# An antibody Fv against a Streptomyces NTF2-family protein, mutation by mutation

A tryptophan on a β-strand, amid leucines and valines, was the landmark of this site on the target, a nuclear transport factor 2 family protein from an unclassified Streptomyces. The binder was an antibody Fv with a heavy and a light variable domain. All structures and effects described here were predicted by computation, and none was tested in an experiment.

Target sequence: MSDENRNIVRQALATLLETGSTEALAPLLSEGFTHHRPGGITSTKAEWLAAVEAAIAPTAGMEVGIDHLLADGDHVVVHSRRGLPDGGPEIVVVDLWRVEQGLIAEGWEVIEPVARAAANLSWWEPDAG

Starting design: VH: QVQLVQSGAEVKKPGASVKVSCKASGYTFLHFAIHWVRQAPGQGLEWMGWISGYNGATNFAQIFQGRVTLTRDTSISTAYMDLNRLKSDDTAVYYCARLGQFGPIIPLNGLDVWGAGTTVTVSS VL: DIQMTQSPSSLSASVGDRVTITCQASQDISINLNWYQQQPGKAPKLLIYDADTLDTGVPSRFSGSGSGTDFTFTISSLQPEDIGTYYCQQYYRGHTFGGGTKLEIK

In silico complex, binder last:
């Protein structure tokens, strides 16, 4: 079950590569698809697809390494490192996807630029300043 | 149909340069990188570098640094590979291939569409 | 640089045989490994990406497995059209192909 859901997420997105168009992505998402980012940012299916469309070209050739690909029940987690095409800094990305009836129903994404990760350490270090 | 069409075979002398073209069709050129891979006769695949369709950013294998130039013309959806100071051991089939990666969603990193290859022969 | 060691370098098998090819990475690459088939005289073709996911239209007799440093490619029942050379490729950092496995029919 969890391996099947992992493969559903990967295979549903594999068909997107054929043309590089979000048109192929839309039928793989549920009609109520919702996407979340930190800070209470929530996107509808239409809003998220528009954001993806805008991001496709600037990320062409982005180098990606998957550190962890995990599945538990309906949820799939992708933990990756990504290098931006313009020689920008490395980022760490965690994507969490919920699958429902063979469709991607919900997503959460956390992006951390590696160069700014030290700013978060003050929560864990009493005198980090 | 997603397709990469490469320029024809080339015969060159040592010390010359060669420019191979790779014309894309059936997809939005700006959304993908084009990789270049060569194969000497009877040998395996050797990765050379890539170019972003969007902004022309490049990356190269260390052994080709300084000898290879990758460019593209977005108005005709075409990528180019220039290799200079040719040697006899540069005789190979040169392939262009599209990196199958779909933006920021989930990383899928396979060379999913290949050109038929361009034979470059370097002989005196 | 991440080196990929592919074995065996060549292999002869009969139609219907189970064929296994391995790839070993010089460091942990998680699942960031693809498999390609190159039939004689043709360009390479992507068969499997991310260690175990079949590309669209690839027959189910092909499969991949593994993570970390050790990866396996399998043809469950060899067909005559499967003759060619098979390559693994890592993409965790940079891009490196294995040396290839030439598959011949007995």
């Amino acid at each position: 079950m969890s391996d099947e859901n992992r493969n559903i997420v990967r295979q549903a997105l594999a068909t997107l590569l054929e043309t590089g168009s979000t048109e192929a992505l839309a039928p793989l998402l549920s009609e109520g698809f919702t996407h979340h980012r930190p800070g209470g940012i929530t996107s509808t299916k239409a809003e998220w697809l528009a954001a993806v469309e805008a991001a496709i070209a600037p990320t062409a050739g982005m180098e990606v390494g998957i550190d962890h690909l995990l599945a538990d029940g309906d949820h799939v987690v992708v933990h990756s490192r990504r290098g931006l095409p313009d020689g920008g800094p490395e980022i760490v990305v965690v994507d969490l996807w919920r699958v429902e009836q063979g469709l991607i129903a919900e997503g959460w994404e956390v992006i951390e630029p590696v160069a700014r990760a030290a700013a978060n350490l003050s929560w864990w270090e009493p005198d980090a300043g | 149909q997603v397709q990469l069409v490469q320029s024809g075979a080339e015969v060159k002398k040592p010390g010359a340069s060669v420019k191979v073209s790779c014309k894309a069709s059936g997809y939005t050129f700006l959304h993908f990188a084009i990789h270049w891979v060569r194969q000497a006769p009877g040998q395996g695949l050797e990765w050379m570098g890539w170019i972003s369709g969007y902004n022309g950013a490049t990356n190269f294998a260390q052994i080709f640094q300084g000898r290879v130039t990758l460019t593209r013309d977005t108005s005709i959806s075409t990528a180019y590979m220039d290799l200079n100071r040719l040697k006899s051991d540069d005789t190979a089939v040169y392939y262009c291939a599209r990196l199958g990666q779909f933006g920021p969603i989930i990383p899928l990193n396979g060379l999913d569409v290949w050109g038929a290859g361009t034979t470059v022969t370097v002989s005196s | 640089d991440i080196q990929m060691t592919q074995s065996p370098s060549s292999l002869s098998a009969s139609v219907g045989d189970r064929v296994t090819i391995t790839c070993q990475a010089s460091q942990d690459i998680s699942i960031n490994l693809n498999w390609y088939q190159q039939q004689p005289g043709k360009a390479p073709k992507l068969l499997i990406y991310d260690a175990d996911t079949l590309d669209t239209g690839v027959p189910s007799r092909f499969s991949g497995s593994g993570s970390g440093t050790d990866f396996t490619f399998t043809i469950s029942s060899l067909q005559p059209e499967d003759i060619g050379t098979y390559y693994c490729q890592q993409y965790y950092r940079g891009h490196t192909f294995g040396g290839g496995t030439k598959l011949e029919i007995k």

Numbering runs sequentially along each chain rather than following an antibody scheme. Binder residues are labelled heavy or light, and all others belong to the target.

## Heavy I105L

Heavy Ile105, in CDR-H3, lay against that tryptophan, Trp97, and against Leu13, Trp48 and Val52. The I105L mutation spared predicted affinity for the target. Leucine retained those partners except Trp97, while heavy Ala57 picked up Pro85. The hydrophobic patch apparently accepted either branching pattern, but the mutant offered no gain and was not kept.

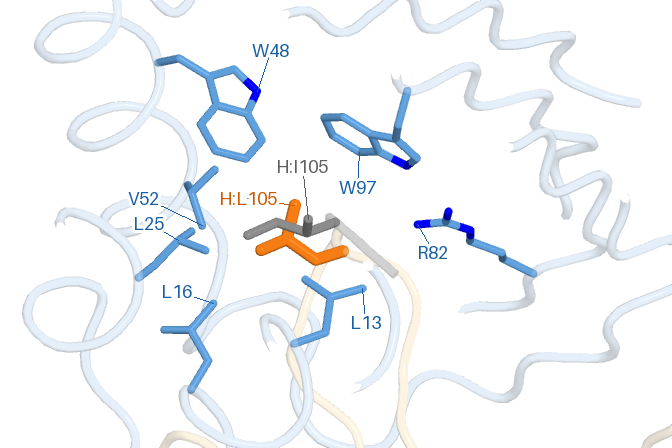
Heavy I105L, with the old side chain gray, the new one orange, and target residues including Leu13, Trp48, Val52 and Trp97 blue. These views use one predicted model apiece and draw its polar contacts as dashes; the text goes by what most predictions agree on, which may be fewer bonds.

## Heavy P104G

Heavy Pro104, next door, touched Ala55. Predicted binding affinity following P104G turned out essentially unchanged. The glycine backbone hydrogen-bonded to Arg82 and heavy Ala57 reached Pro85, but heavy Ile105 lost Leu13. In this design the gains and losses may have cancelled, and proline stayed.

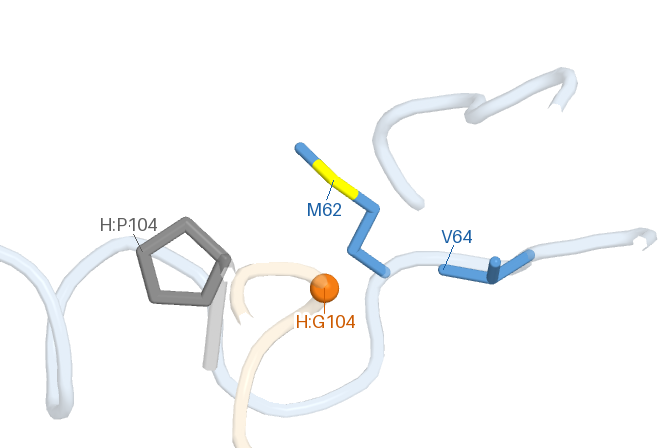
Heavy P104G near target Met62 and Val64, with the old binder laid onto the new pose.

## Heavy S52Y

Heavy Ser52, in CDR-H2, hydrogen-bonded to the backbone of Ala60 in a target loop. What S52Y did, basically, was sharply reduce predicted binding. The mutant could not be placed reliably on the target and was dropped. A tyrosine ring was probably too bulky so close to the target's main chain.

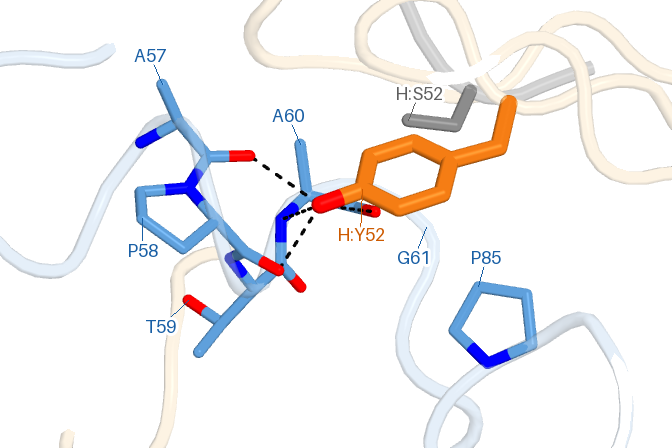
Heavy S52Y beside target Ala57, Pro58, Ala60 and Gly61.

## Heavy F102Y

Heavy Phe102, in CDR-H3, sat among Leu16, Gly20, Val52 and Ile56. Bottom line on F102Y: predicted binding was about the same. Tyrosine hydrogen-bonded to the backbones of Leu16 and Ser21 and traded Val52 for Leu17. The new bonds may only have repaid the cost of taking a hydroxyl out of water. Phenylalanine was retained.

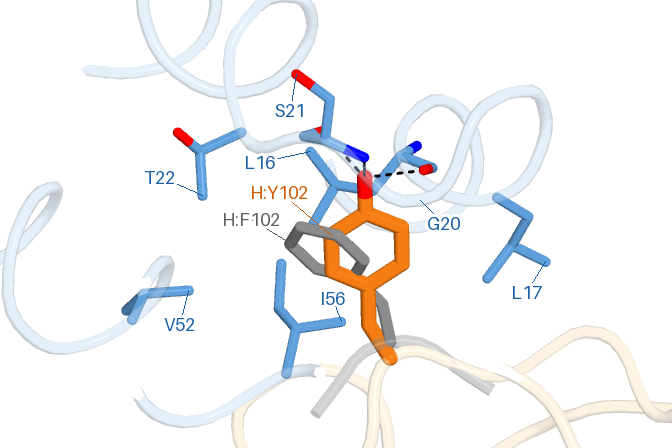
Heavy F102Y among target Leu16, Leu17, Gly20, Ser21 and Ile56.

## Light D50E

Light Asp50, in CDR-L2, met Arg10 through a salt bridge, packing and a backbone hydrogen bond. The D50E mutation left modelled affinity much as it was. Glutamate kept only the salt bridge to Arg10 and also touched Ile66, plausibly an even exchange. The starting sequence remained the best design so far.

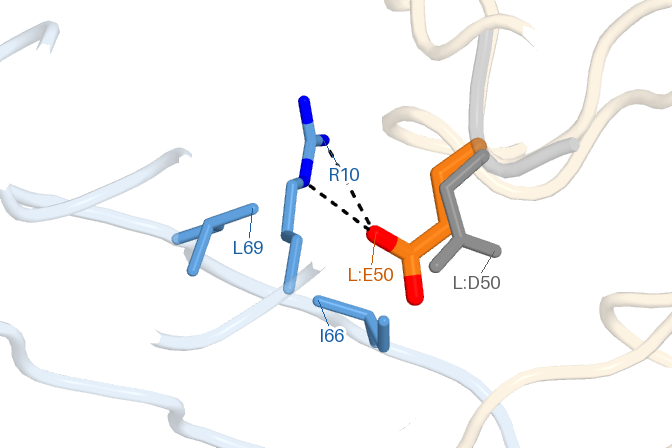
Light D50E with target Arg10, Ile66 and Leu69.

## Heavy S52N

This mutant put asparagine in place of heavy Ser52, the partner of the Ala60 backbone. Computed binding affinity following S52N turned out higher. Asparagine hydrogen-bonded to the backbones of both target Ala57 and Ala60, so a compact amide seemed able to bridge them without crowding. Elsewhere, heavy Gln101 gained packing against Gly61, and Glu63 exchanged its hydrogen bond with heavy Trp50 for one with the backbone of light Gly94. This became the best design so far, and S52N was carried forward.

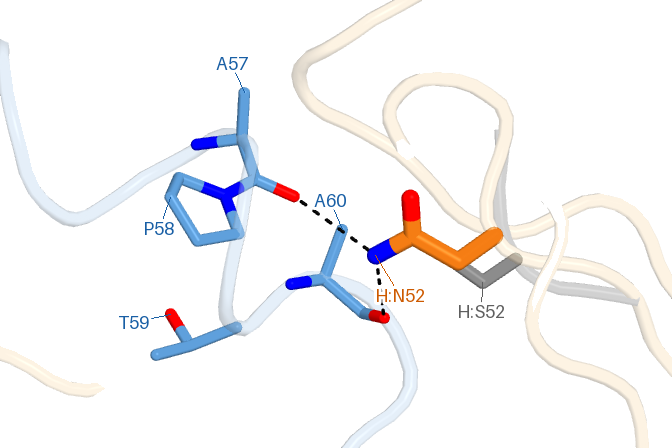
Heavy S52N alongside target Ala57, Pro58, Thr59 and Ala60.

## Heavy D112S

Heavy Asp112, at the base of CDR-H3, only grazed Leu17. What D112S did was greatly weaken predicted binding. No dependable binding mode emerged, and the mutation was discarded. So slight a contact did not explain the loss, although an aspartate here often braces the loop by pairing with an arginine such as heavy Arg98.

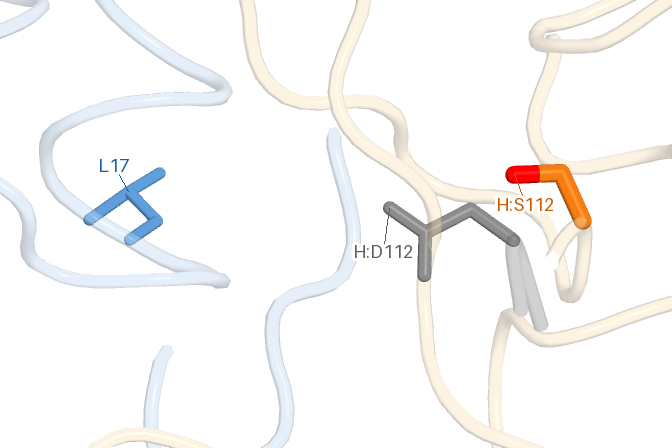
Heavy D112S near target Leu17.

## Light R93E

Light Arg93, in CDR-L3, rested against the similarly charged Arg81 and formed a salt bridge with Glu90. Bottom line on R93E: far poorer predicted binding. Glutamate found no stable target partner, and among other shifts, heavy Asn52 lost its bond to target Ala57. Turning attraction to Glu90 into repulsion probably outweighed any relief near Arg81, so arginine stayed.

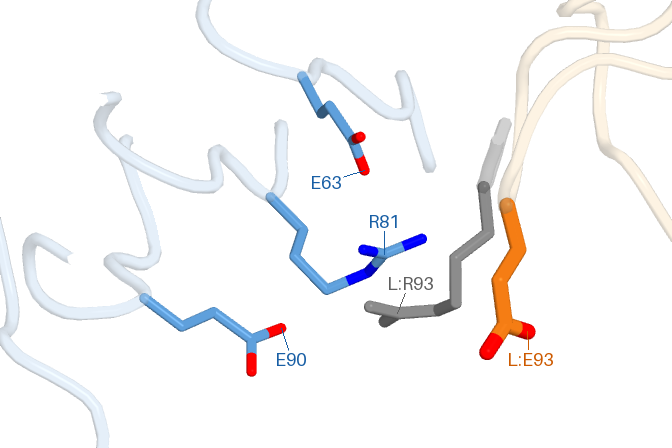
Light R93E with target Glu63, Arg81 and Glu90.

## Heavy P104M

In the best design so far, heavy Pro104 leaned on Trp48 and Val52. The P104M mutation severely compromised predicted affinity and was rejected. The modelled complex was too uncertain to yield contacts. Methionine may have been too long for the space, or the loop may have needed proline's stiffness in this setting.

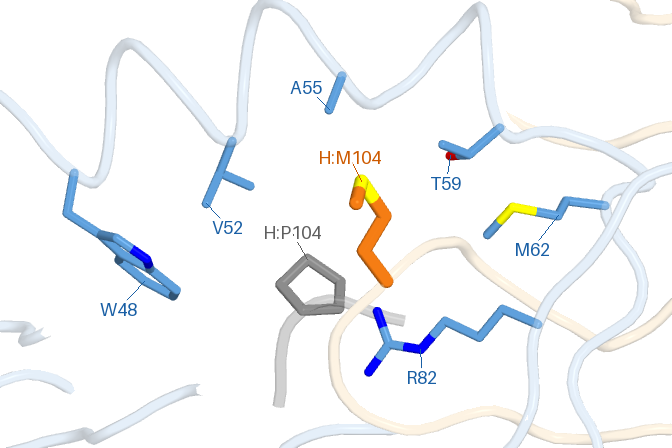
Heavy P104M amid target Trp48, Val52, Ala55 and Arg82.

## Heavy R98W

Heavy Arg98, at the start of CDR-H3, hydrogen-bonded to the backbones of Leu17 and Glu18. Expected affinity following R98W turned out much lower, with no trustworthy placement of the antibody. Arginine suits the exposed carbonyls near a helix end, and a rigid indole likely could not match its reach. The mutant was set aside.

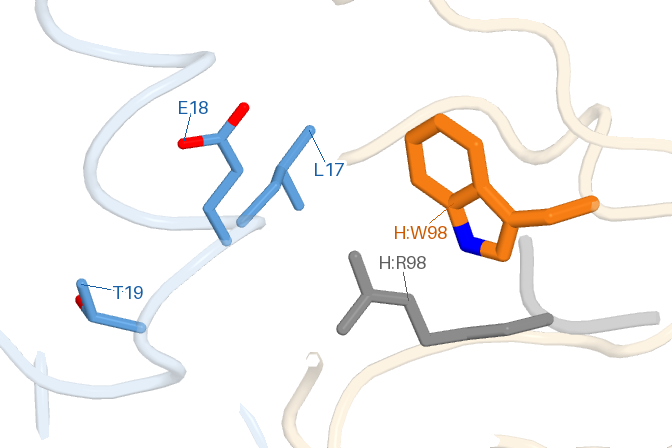
Heavy R98W beside target Leu17, Glu18 and Thr19.

## Heavy P104G with S52N present

Glycine again replaced heavy Pro104, which now contacted Trp48 and Val52. What P104G did this time was cut predicted binding drastically. The glycine backbone bonded to Arg82, but heavy Gly103 lost its own bond there, and heavy Ile105 lost Trp48 and Trp97. Heavy Phe102 gained Gly20, Ser21 and Thr22, suggesting that a looser loop had slid away from the tryptophans. Proline was kept: a mutation tolerated in one background had proved costly in another.

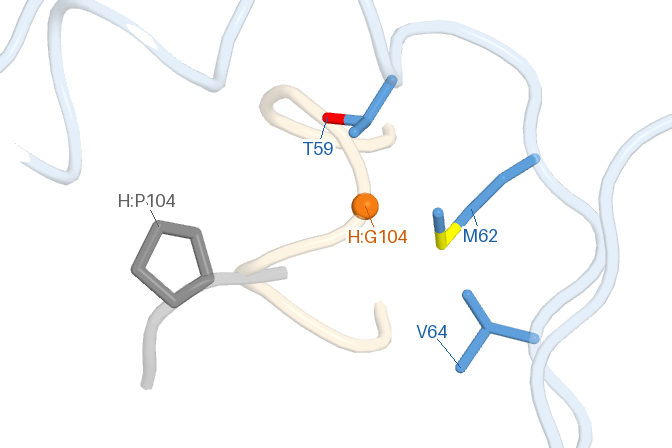
Heavy P104G near target Thr59, Met62 and Val64, with the old binder laid onto the new pose.

## Heavy A33P

Heavy Ala33, in CDR-H1, made only glancing contact with Ala60 and Gly61. Bottom line on A33P: much weaker modelled binding. The mutant had no well-defined position on the target and was abandoned. The contacts offered little explanation, but proline restricts the backbone and lacks an amide hydrogen, so it may have distorted the antibody itself.

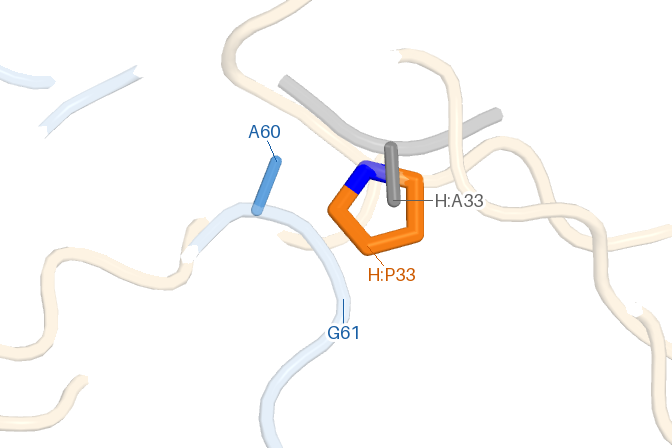
Heavy A33P next to target Ala60 and Gly61.

## Heavy F102A

Heavy Phe102 by now nestled among Leu13, Leu16, Leu25, Val52 and Ile56. The F102A mutation badly compromised computed affinity, leaving no convincing complex, and was not adopted. Since tyrosine had been tolerated earlier, the likely requirement was a large ring to fill this hydrophobic space between helices.

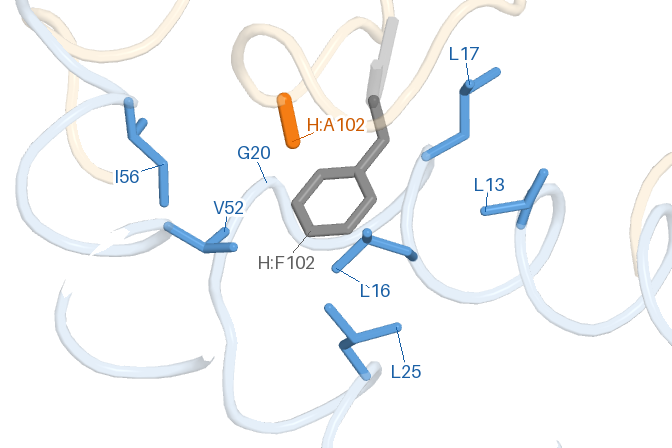
Heavy F102A among target Leu13, Leu16, Leu25, Val52 and Ile56.

## Light N32M

Light Asn32, in CDR-L1, lay against Gly65 and Ile66 and hydrogen-bonded to the Ile66 backbone. Predicted affinity following N32M turned out far lower, and the binding geometry was left in doubt. Methionine presumably could not replace the amide's bond to this strand and may also have crowded it. Asparagine stayed.

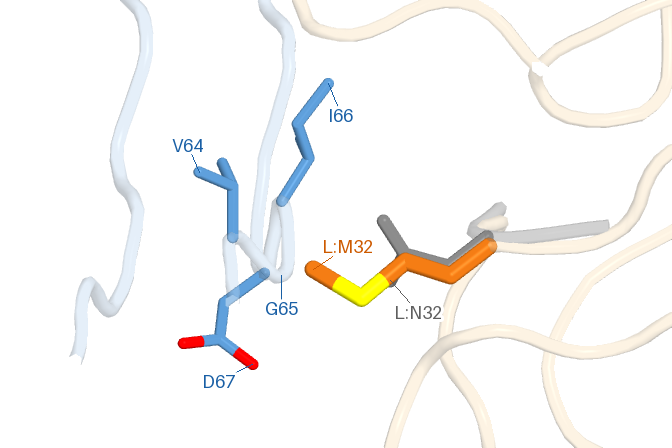
Light N32M by target Val64, Gly65, Ile66 and Asp67, with the mutant laid onto the earlier design's pose.

## Light T53V

Light Thr53, in CDR-L2, hydrogen-bonded to Arg10. What T53V did, basically, was boost predicted binding. Valine packed against Arg10 instead, while light Asp50 lost its packing and salt bridge there and light Asp52 lost its salt bridge to Arg6. Across the interface, heavy Trp50 and heavy Asn59 gained hydrogen bonds to Glu63, and heavy Ala57 met Pro85. The benefit may have come from this resettling as much as from valine suiting arginine's aliphatic stem. The mutation was kept.

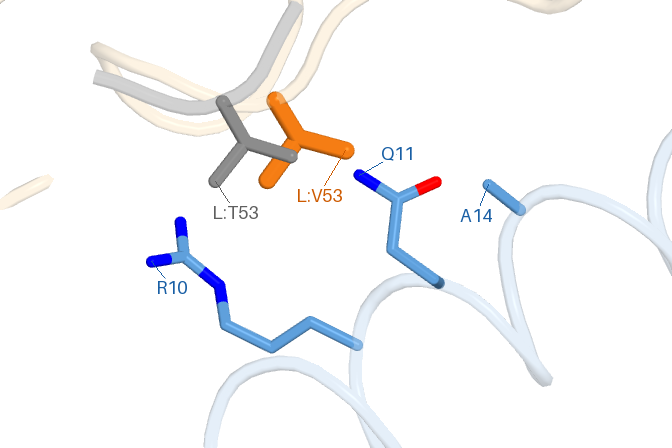
Light T53V with target Arg10, Gln11 and Ala14.

## Heavy S52N with light T53V

The best design overall combined heavy S52N and light T53V. It was predicted to bind far better than the start, and its interface was modelled with moderate confidence.

Final design: VH: QVQLVQSGAEVKKPGASVKVSCKASGYTFLHFAIHWVRQAPGQGLEWMGWINGYNGATNFAQIFQGRVTLTRDTSISTAYMDLNRLKSDDTAVYYCARLGQFGPIIPLNGLDVWGAGTTVTVSS VL: DIQMTQSPSSLSASVGDRVTITCQASQDISINLNWYQQQPGKAPKLLIYDADVLDTGVPSRFSGSGSGTDFTFTISSLQPEDIGTYYCQQYYRGHTFGGGTKLEIK

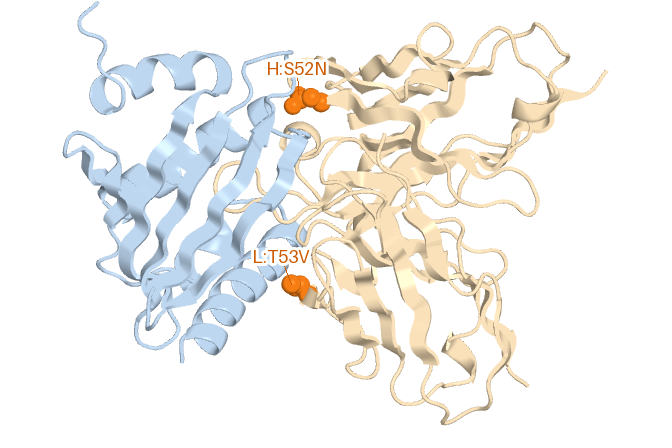
The whole final complex, with the target pale blue, the binder pale orange, and the heavy S52N and light T53V side chains as orange spheres.

## What this target wanted from a binder

The predictions favored a hydrophobic CDR-H3 at the centre: an aromatic ring at heavy 102, proline at heavy 104, and a branched aliphatic side chain at heavy 105 near Trp48 and Trp97. Heavy Ile106, heavy Pro107 and heavy Leu108 extended that surface but were never varied.

Around this core, they favored polar side chains that reached the target's backbone, namely asparagine at heavy 52 and light 32 and arginine at heavy 98. They also preferred arginine at light 93, facing Glu90, and valine at light 53, against Arg10.

They argued against a bulky ring at heavy 52 or heavy 98, a small residue at heavy 102, methionine at light 32, and charge reversal at light 93. They also warned against replacing heavy Pro104 once S52N was present, and against serine at heavy 112 or proline at heavy 33, positions that hardly met the target but may have held the loops in shape.